An antibody Fv against a Pseudonocardia dihydrolipoamide acyltransferase

The surface this antibody covers is made of short strands and neighbouring loops, with a tryptophan, a leucine, a valine and a glutamine in a row and several acidic side chains nearby. It belongs to the dihydrolipoamide acyltransferase component of the branched-chain alpha-keto acid dehydrogenase complex from Pseudonocardia, and the sequence used may be just one domain of that protein. All structures and outcomes here are model predictions, so experiments could tell a different story.

Target sequence: MSTDIVMPQLGLTMETGILTGWLVQEGATVAQDDPVAEISTDKVEHELVAPADGVITILRPADDEAELPVGTVLARLN

Starting antibody: VH: EVQLQQSGAELVKPGASVKISCKASGYTFTDYYMNWVKQSRGKSLEWIGYINPGDGKTNYNQRFKGKATLTVDKSSSTAYIQLNSLTSEDSAVYYCARTYWDTVIGMDYWGQGTSVTVSS VL: DIVMTQTTSSLSASLGDRVTISCRASQDVRKRLNWYQQKPDGTVKLLLYYARISFSGVPSRFSGSGSGTDYSLTISNLEPEDIATYYCQQSSKTPYTFGGGTKLEIK

Backbone model:
Amino acid sequence: MSTDIVMPQLGLTMETGILTGWLVQEGATVAQDDPVAEISTDKVEHELVAPADGVITILRPADDEAELPVGTVLARLN
Amino acid sequence: EVQLQQSGAELVKPGASVKISCKASGYTFTDYYMNWVKQSRGKSLEWIGYINPGDGKTNYNQRFKGKATLTVDKSSSTAYIQLNSLTSEDSAVYYCARTYWDTVIGMDYWGQGTSVTVSS
Amino acid sequence: DIVMTQTTSSLSASLGDRVTISCRASQDVRKRLNWYQQKPDGTVKLLLYYARISFSGVPSRFSGSGSGTDYSLTISNLEPEDIATYYCQQSSKTPYTFGGGTKLEIK
Repeated sequence: MSTDIVMPQLGLTMETGILTGWLVQEGATVAQDDPVAEISTDKVEHELVAPADGVITILRPADDEAELPVGTVLARLN
Repeated sequence: EVQLQQSGAELVKPGASVKISCKASGYTFTDYYMNWVKQSRGKSLEWIGYINPGDGKTNYNQRFKGKATLTVDKSSSTAYIQLNSLTSEDSAVYYCARTYWDTVIGMDYWGQGTSVTVSS
Repeated sequence: DIVMTQTTSSLSASLGDRVTISCRASQDVRKRLNWYQQKPDGTVKLLLYYARISFSGVPSRFSGSGSGTDYSLTISNLEPEDIATYYCQQSSKTPYTFGGGTKLEIK
């Protein structure tokens, strides 16, 4: 059973966000609500948290210059 | 368990060189940058630089270019720092410490430190 | 280079006390701010990263806060093993830089 961690929609007009940093390393065991990534929209940083318990598989690197559409899969929990 | 085991203390004369080792175990050596940090007696910590063990690429603090050379041996999971043309200002404890290359986590595990004393 | 300033170089407190150690950066470090503990024997451990996230195995009495240029470490319910020097360090921009350290003594 796996759960995707995606770029969330943080506002009604948000279309993209930036993944600015990972707060955990590949293969970390996380609990629900643990902070896992820093994301940015309109130059304001937000913490992305784990939606469930699991072991994280990181699917893309952080990149301050890459805008990612809402819904982009960033990691997977298994 | 993650361990960084450094080589023993060095007592050397001015003008000499020294090479300090940092043997890593308990993790995948090429997944982490290896950092080196200097601490002079009674002073704060200074970052010297890091090396990517996967490709050998380095990033140096400008203050240590020409003084320090960072290398790795992947087959033995060992990082090295060589310090050249030693003076009394190089007397310090030198630490290795790892960082994951793609996170904001700091230097999560440190070696025990290696004391270098430069005496006339 | 980003200058990290810990204005208190040493402090003395009693067992069970709560202490706060300040750290100021010369520019915004975007919470890329780490706290390290160095014991008297020289061993160094990561306590907190991203200004406030506890590293594995760190007791909950260690907490961090701050953003931008102003950060702090709070140690609650001081224990004898907390005798150490505490360093902040920024990892926002190379060269990475450390504060001058705050030596904690327990009377």

Residues are numbered sequentially along each chain, not by an antibody numbering scheme. At the start, heavy-chain CDR-H3 lies along target W22 to Q25 and reaches target P61, with heavy-chain V104 making a backbone-to-backbone hydrogen bond to target W22. The light chain meets target T20 and L23 and the acids E38, E47 and D64. Each trial mutates the best design so far, called the parent, and is compared with it.

The first trial combines heavy-chain Y32F with light-chain R30H. The tyrosine, in CDR-H1, hydrogen bonds to target Q25, and the arginine, in CDR-L1, forms a salt bridge with target D64. The pair is predicted to destabilize the complex greatly. The variant cannot be placed reliably, so its contacts are unknown. Phenylalanine lacks the hydroxyl and histidine is short and mostly uncharged, so either mutation could be responsible.

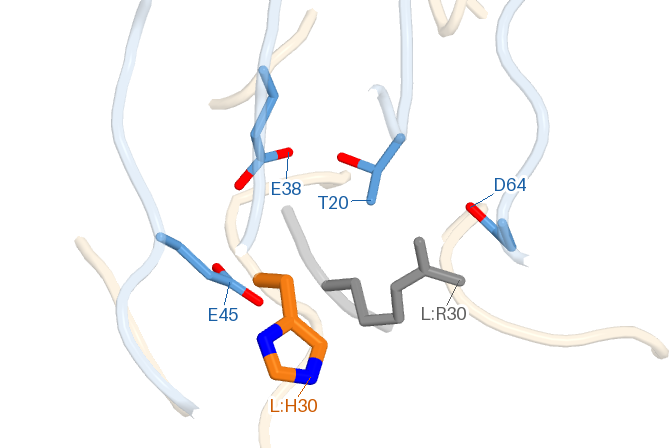
Light-chain R30H near target T20, E38, E45 and D64, with the old side chain gray, the new one orange and target residues blue. In every panel, a dashed line is a polar contact in that particular model; the text follows the consensus of the predictions, so the two can differ.

Trial 2 makes light-chain R30K alone, again replacing the partner of target D64. The modelled interaction gets much weaker, and no dependable binding geometry emerges. Since lysine keeps the positive charge, charge alone seems insufficient. Arginine reaches farther, and its flat guanidinium group can donate hydrogen bonds in several directions, which may matter beside these carboxylates.

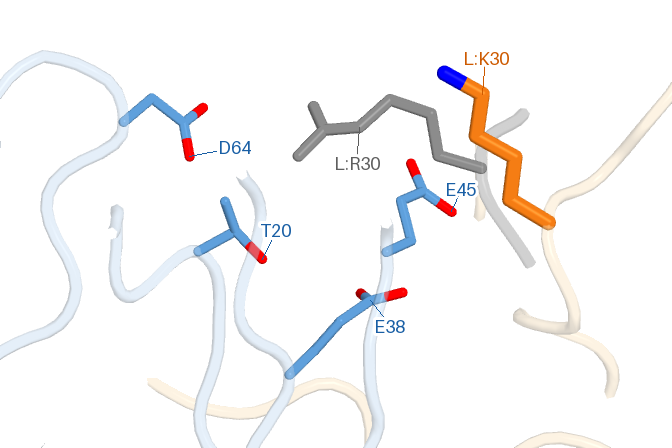
Light-chain R30K with target T20, E38, E45 and D64.

In trial 3, heavy-chain I105P accompanies light-chain R30L. The isoleucine, in CDR-H3, rests against target L23 and V24, while the arginine pairs with target D64. This is a far poorer predicted binder, with an uncertain position on the target. Leucine cannot form a salt bridge, and proline could distort the loop right beside the backbone hydrogen bond of heavy-chain V104. Their effects cannot be separated.

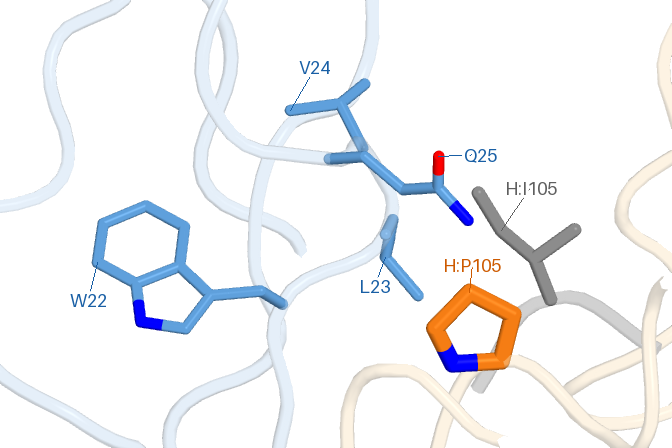
Heavy-chain I105P with target W22, L23, V24 and Q25.

Trial 4 tests heavy-chain T103L, at a CDR-H3 threonine that nestles against target W22 and Q25. Predicted binding weakens sharply, and the model settles on no trustworthy arrangement. Leucine is larger and has neither threonine's hydroxyl nor its branch next to the backbone. A plausible reading is that the compact threonine fits this spot and helps shape the loop.

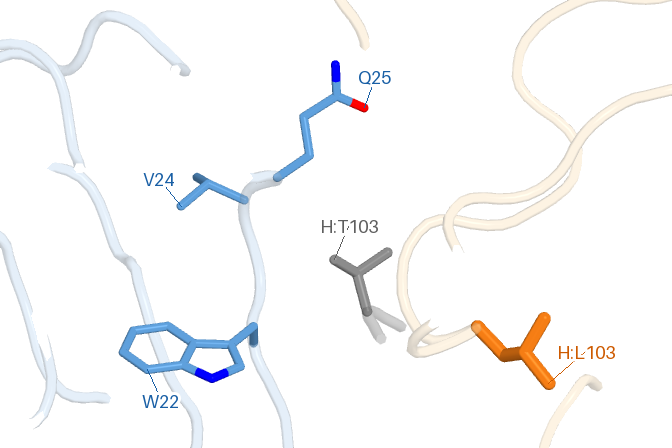
Heavy-chain T103L, superposed on the parent's pose, with target W22, V24 and Q25.

Trial 5 pairs heavy-chain I105M, at the contact with target L23 and V24, with light-chain R30Y, at the salt bridge to target D64. Together they are predicted to destabilize the complex severely, leaving its geometry unresolved. Methionine is hydrophobic but more flexible than isoleucine, and tyrosine is uncharged. Losing the arginine could be enough, given trial 2, so this says little about methionine itself.

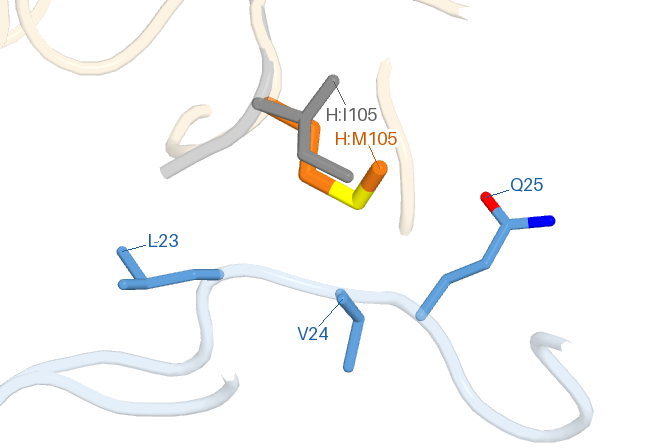
Heavy-chain I105M, overlaid on the parent's pose, with target L23, V24 and Q25.

Trial 6 introduces heavy-chain I105W by itself, replacing the isoleucine that touches target L23 and V24. The result is a much poorer predicted binder, for which no contacts can be trusted. Both residues are hydrophobic, so shape is the likelier problem: a broad, rigid indole may not fit where a branched aliphatic side chain does.

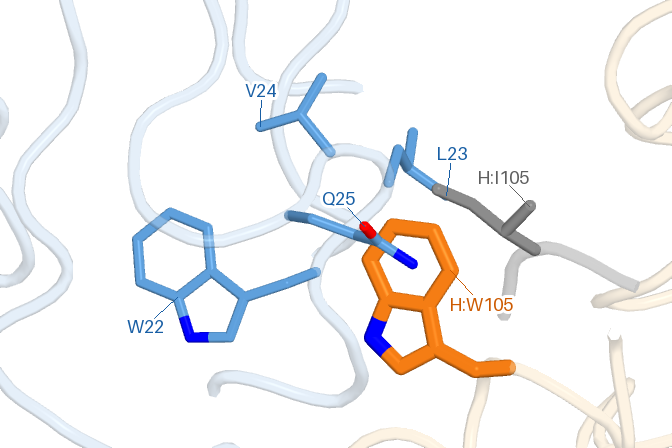
Heavy-chain I105W with target W22, L23, V24 and Q25.

Trial 7 turns to CDR-L2 with light-chain Y50R. This tyrosine lies against target L23, E38 and E47 and hydrogen bonds to E38. The modelled interaction becomes far weaker, and the antibody has no well-defined placement. Arginine might seem a natural partner for glutamates, but tyrosine probably suits this mixed patch because it offers a ring to the leucine and a hydroxyl to an acid at once.

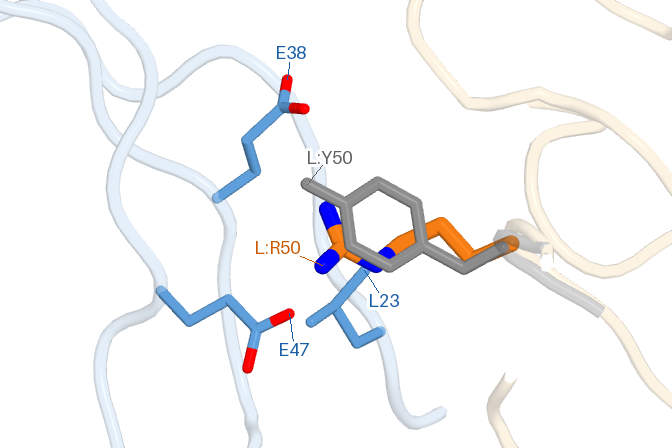
Light-chain Y50R, superposed on the parent's pose, with target L23, E38 and E47.

In trial 8, light-chain Y50G removes that same side chain from between target L23, E38 and E47. A large destabilization of the complex is predicted, again without a reliable structure. Glycine supplies neither ring nor hydroxyl and loosens the backbone. Taken with trial 7, this suggests that the tyrosine's particular shape and chemistry matter.

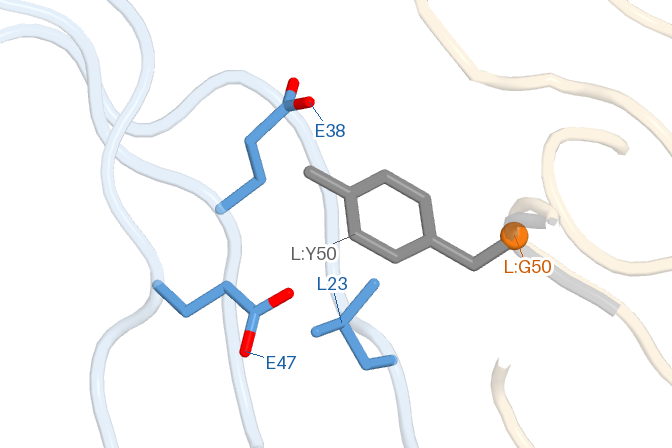
Light-chain Y50G, overlaid on the parent's pose, with target L23, E38 and E47.

Trial 9 makes heavy-chain Y100S in CDR-H3, where the tyrosine leans on target Q25. The modelled interaction gets stronger, and this variant becomes the parent. The serine now hydrogen bonds to target Q25. A glutamine amide is a good partner for a hydroxyl, and the short side chain apparently puts one where the long tyrosine does not.

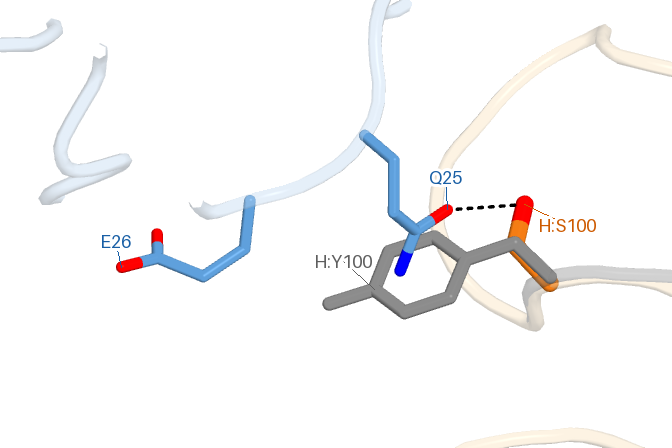
Heavy-chain Y100S with target Q25 and E26.

Trial 10 changes the next CDR-H3 residue with heavy-chain W101K. The tryptophan has no consistent contact with the target. The variant is a far better predicted binder and takes over as parent, keeping heavy-chain S100. The lysine makes no lasting contact either, so contacts do not explain the gain. Its positive charge may complement this acidic target from a distance, or losing the bulky ring may let the loop settle differently, but both ideas are conjecture.

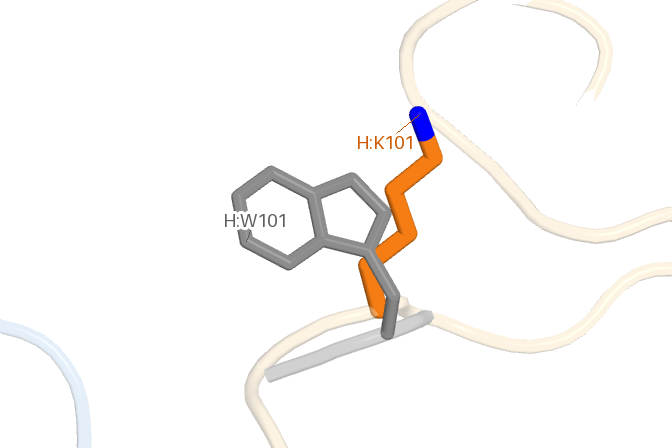
Heavy-chain W101K, with no target residue near enough to be drawn.

Trial 11 tries light-chain Y49F, at a framework tyrosine that hydrogen bonds to the backbone of target L23. The mutation is predicted to destabilize the complex and is not kept. Phenylalanine lies against target L23 but cannot make the hydrogen bond. Elsewhere, heavy-chain V104 loses contact with target L23, and light-chain R30 loses a salt bridge to target E45 that the parent has acquired. With the surrounding residues unchanged, the hydroxyl may help hold the interface in register.

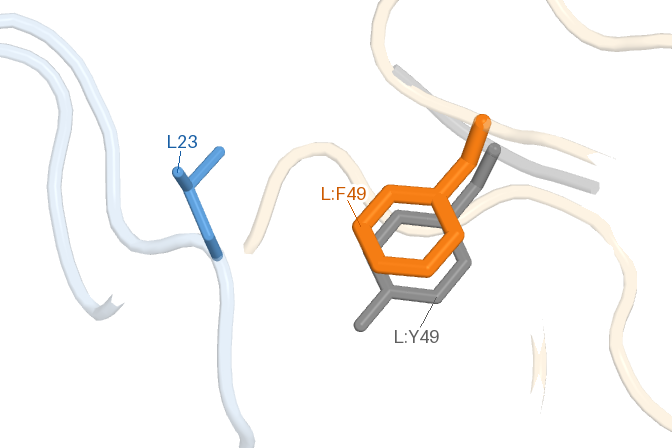
Light-chain Y49F with target L23.

Trial 12 tests light-chain R52N in CDR-L2, where the arginine forms a salt bridge with target E47. Here the modelled interaction is much weaker. The short, neutral asparagine makes no persistent contact. Light-chain K31 picks up a salt bridge to target E47, while heavy-chain Y32 loses its contact with target Q25. The lysine evidently does not compensate, which suggests that it matters where the positive charge comes from.

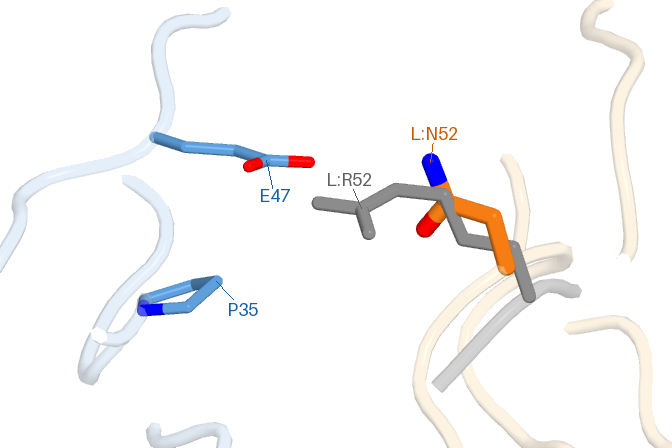
Light-chain R52N with target P35 and E47.

Trial 13 joins heavy-chain T103A to light-chain Y50W. The threonine touches target W22 and Q25, and the tyrosine touches target L23, E38 and E47, hydrogen bonding to E38. Predicted binding falls steeply, and the model cannot position the variant with confidence. Alanine may leave a gap, while tryptophan is aromatic but bulkier and lacks the hydroxyl. Either could account for the loss.

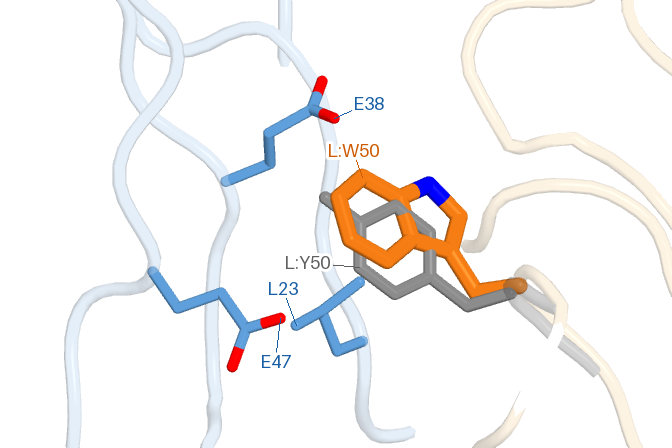
Light-chain Y50W, superposed on the parent's pose, with target L23, E38 and E47.

Trial 14 combines light-chain Y49F with light-chain I53L. The tyrosine hydrogen bonds to the backbone of target L23, and the isoleucine, in CDR-L2, now sits against target L23 and P35. The combination is predicted to stabilize the complex, and both mutations pass into the new parent. Light-chain F49 only grazes target L23, light-chain L53 contacts L23 but not P35, and heavy-chain V104 again loses touch with L23. These contacts do not explain the gain. Because Y49F alone is unfavorable in the same parent, I53L seems to tip the balance, perhaps by fitting better around target L23. It is untested alone, so its benefit might depend on the phenylalanine.

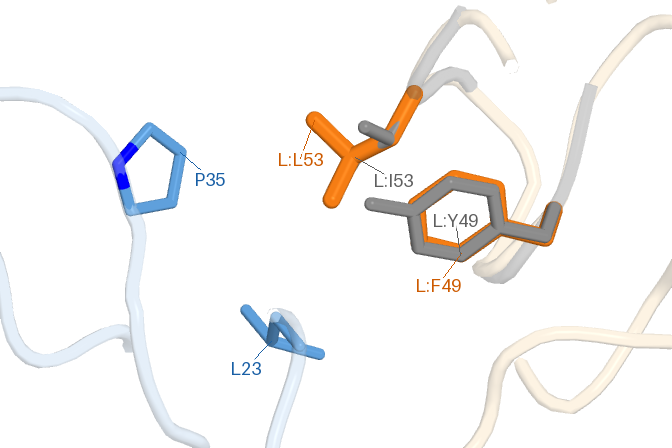
Light-chain I53L and Y49F with target L23 and P35.

Trial 15 pairs heavy-chain Y32T with light-chain Y50G. The heavy-chain tyrosine now rests against target Q25, while the light-chain one retains its contacts with target L23, E38 and E47. This variant is a far poorer predicted binder and yields no credible placement. Y50G is already strongly unfavorable alone in an earlier parent, so the effect of the shorter threonine cannot be judged.

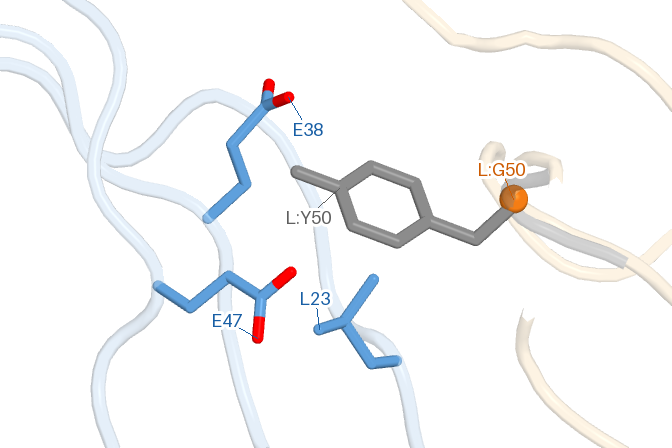
Light-chain Y50G, overlaid on the parent's pose, with target L23, E38 and E47.

The best design overall is the one from trial 14, carrying heavy-chain Y100S and W101K and light-chain Y49F and I53L. It is a far better predicted binder than the starting antibody, and its interface is modelled with confidence.

Final antibody: VH: EVQLQQSGAELVKPGASVKISCKASGYTFTDYYMNWVKQSRGKSLEWIGYINPGDGKTNYNQRFKGKATLTVDKSSSTAYIQLNSLTSEDSAVYYCARTSKDTVIGMDYWGQGTSVTVSS VL: DIVMTQTTSSLSASLGDRVTISCRASQDVRKRLNWYQQKPDGTVKLLLFYARLSFSGVPSRFSGSGSGTDYSLTISNLEPEDIATYYCQQSSKTPYTFGGGTKLEIK

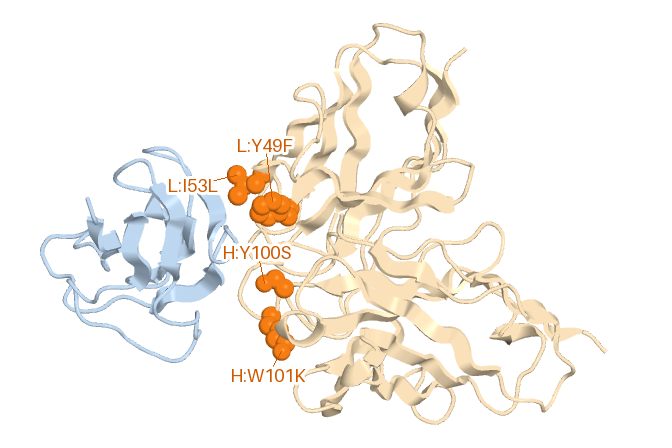
The whole final complex, with the target pale blue, the antibody pale orange and side chains that differ from the start as orange spheres.

On the target's acidic side, the predictions favor well-placed arginines: light-chain R30 for target E45 and D64, and light-chain R52 for target E47. Light-chain R32, never varied, also pairs with target E38 and hydrogen bonds to the backbone of target T20. Where target L23 meets the acids, they favor tyrosine at light-chain 50. Leucine at light-chain 53 with phenylalanine at 49 suits the contact with target L23, although that phenylalanine is unfavorable alone.

Along target W22 to Q25, the predictions favor modest side chains on CDR-H3: serine at heavy-chain 100 to hydrogen bond with Q25, threonine at 103 against W22 and Q25, and isoleucine at 105 against V24. Heavy-chain V104 keeps its backbone hydrogen bond to target W22, and heavy-chain Y32 flanks target Q25, though neither is tested alone. Lysine is strongly preferred to tryptophan at heavy-chain 101 despite making no direct contact. The predictions argue against adding bulk at heavy-chain 103 or 105, replacing light-chain Y50, or giving up the arginines at light-chain 30 and 52, even for lysine in the case of R30.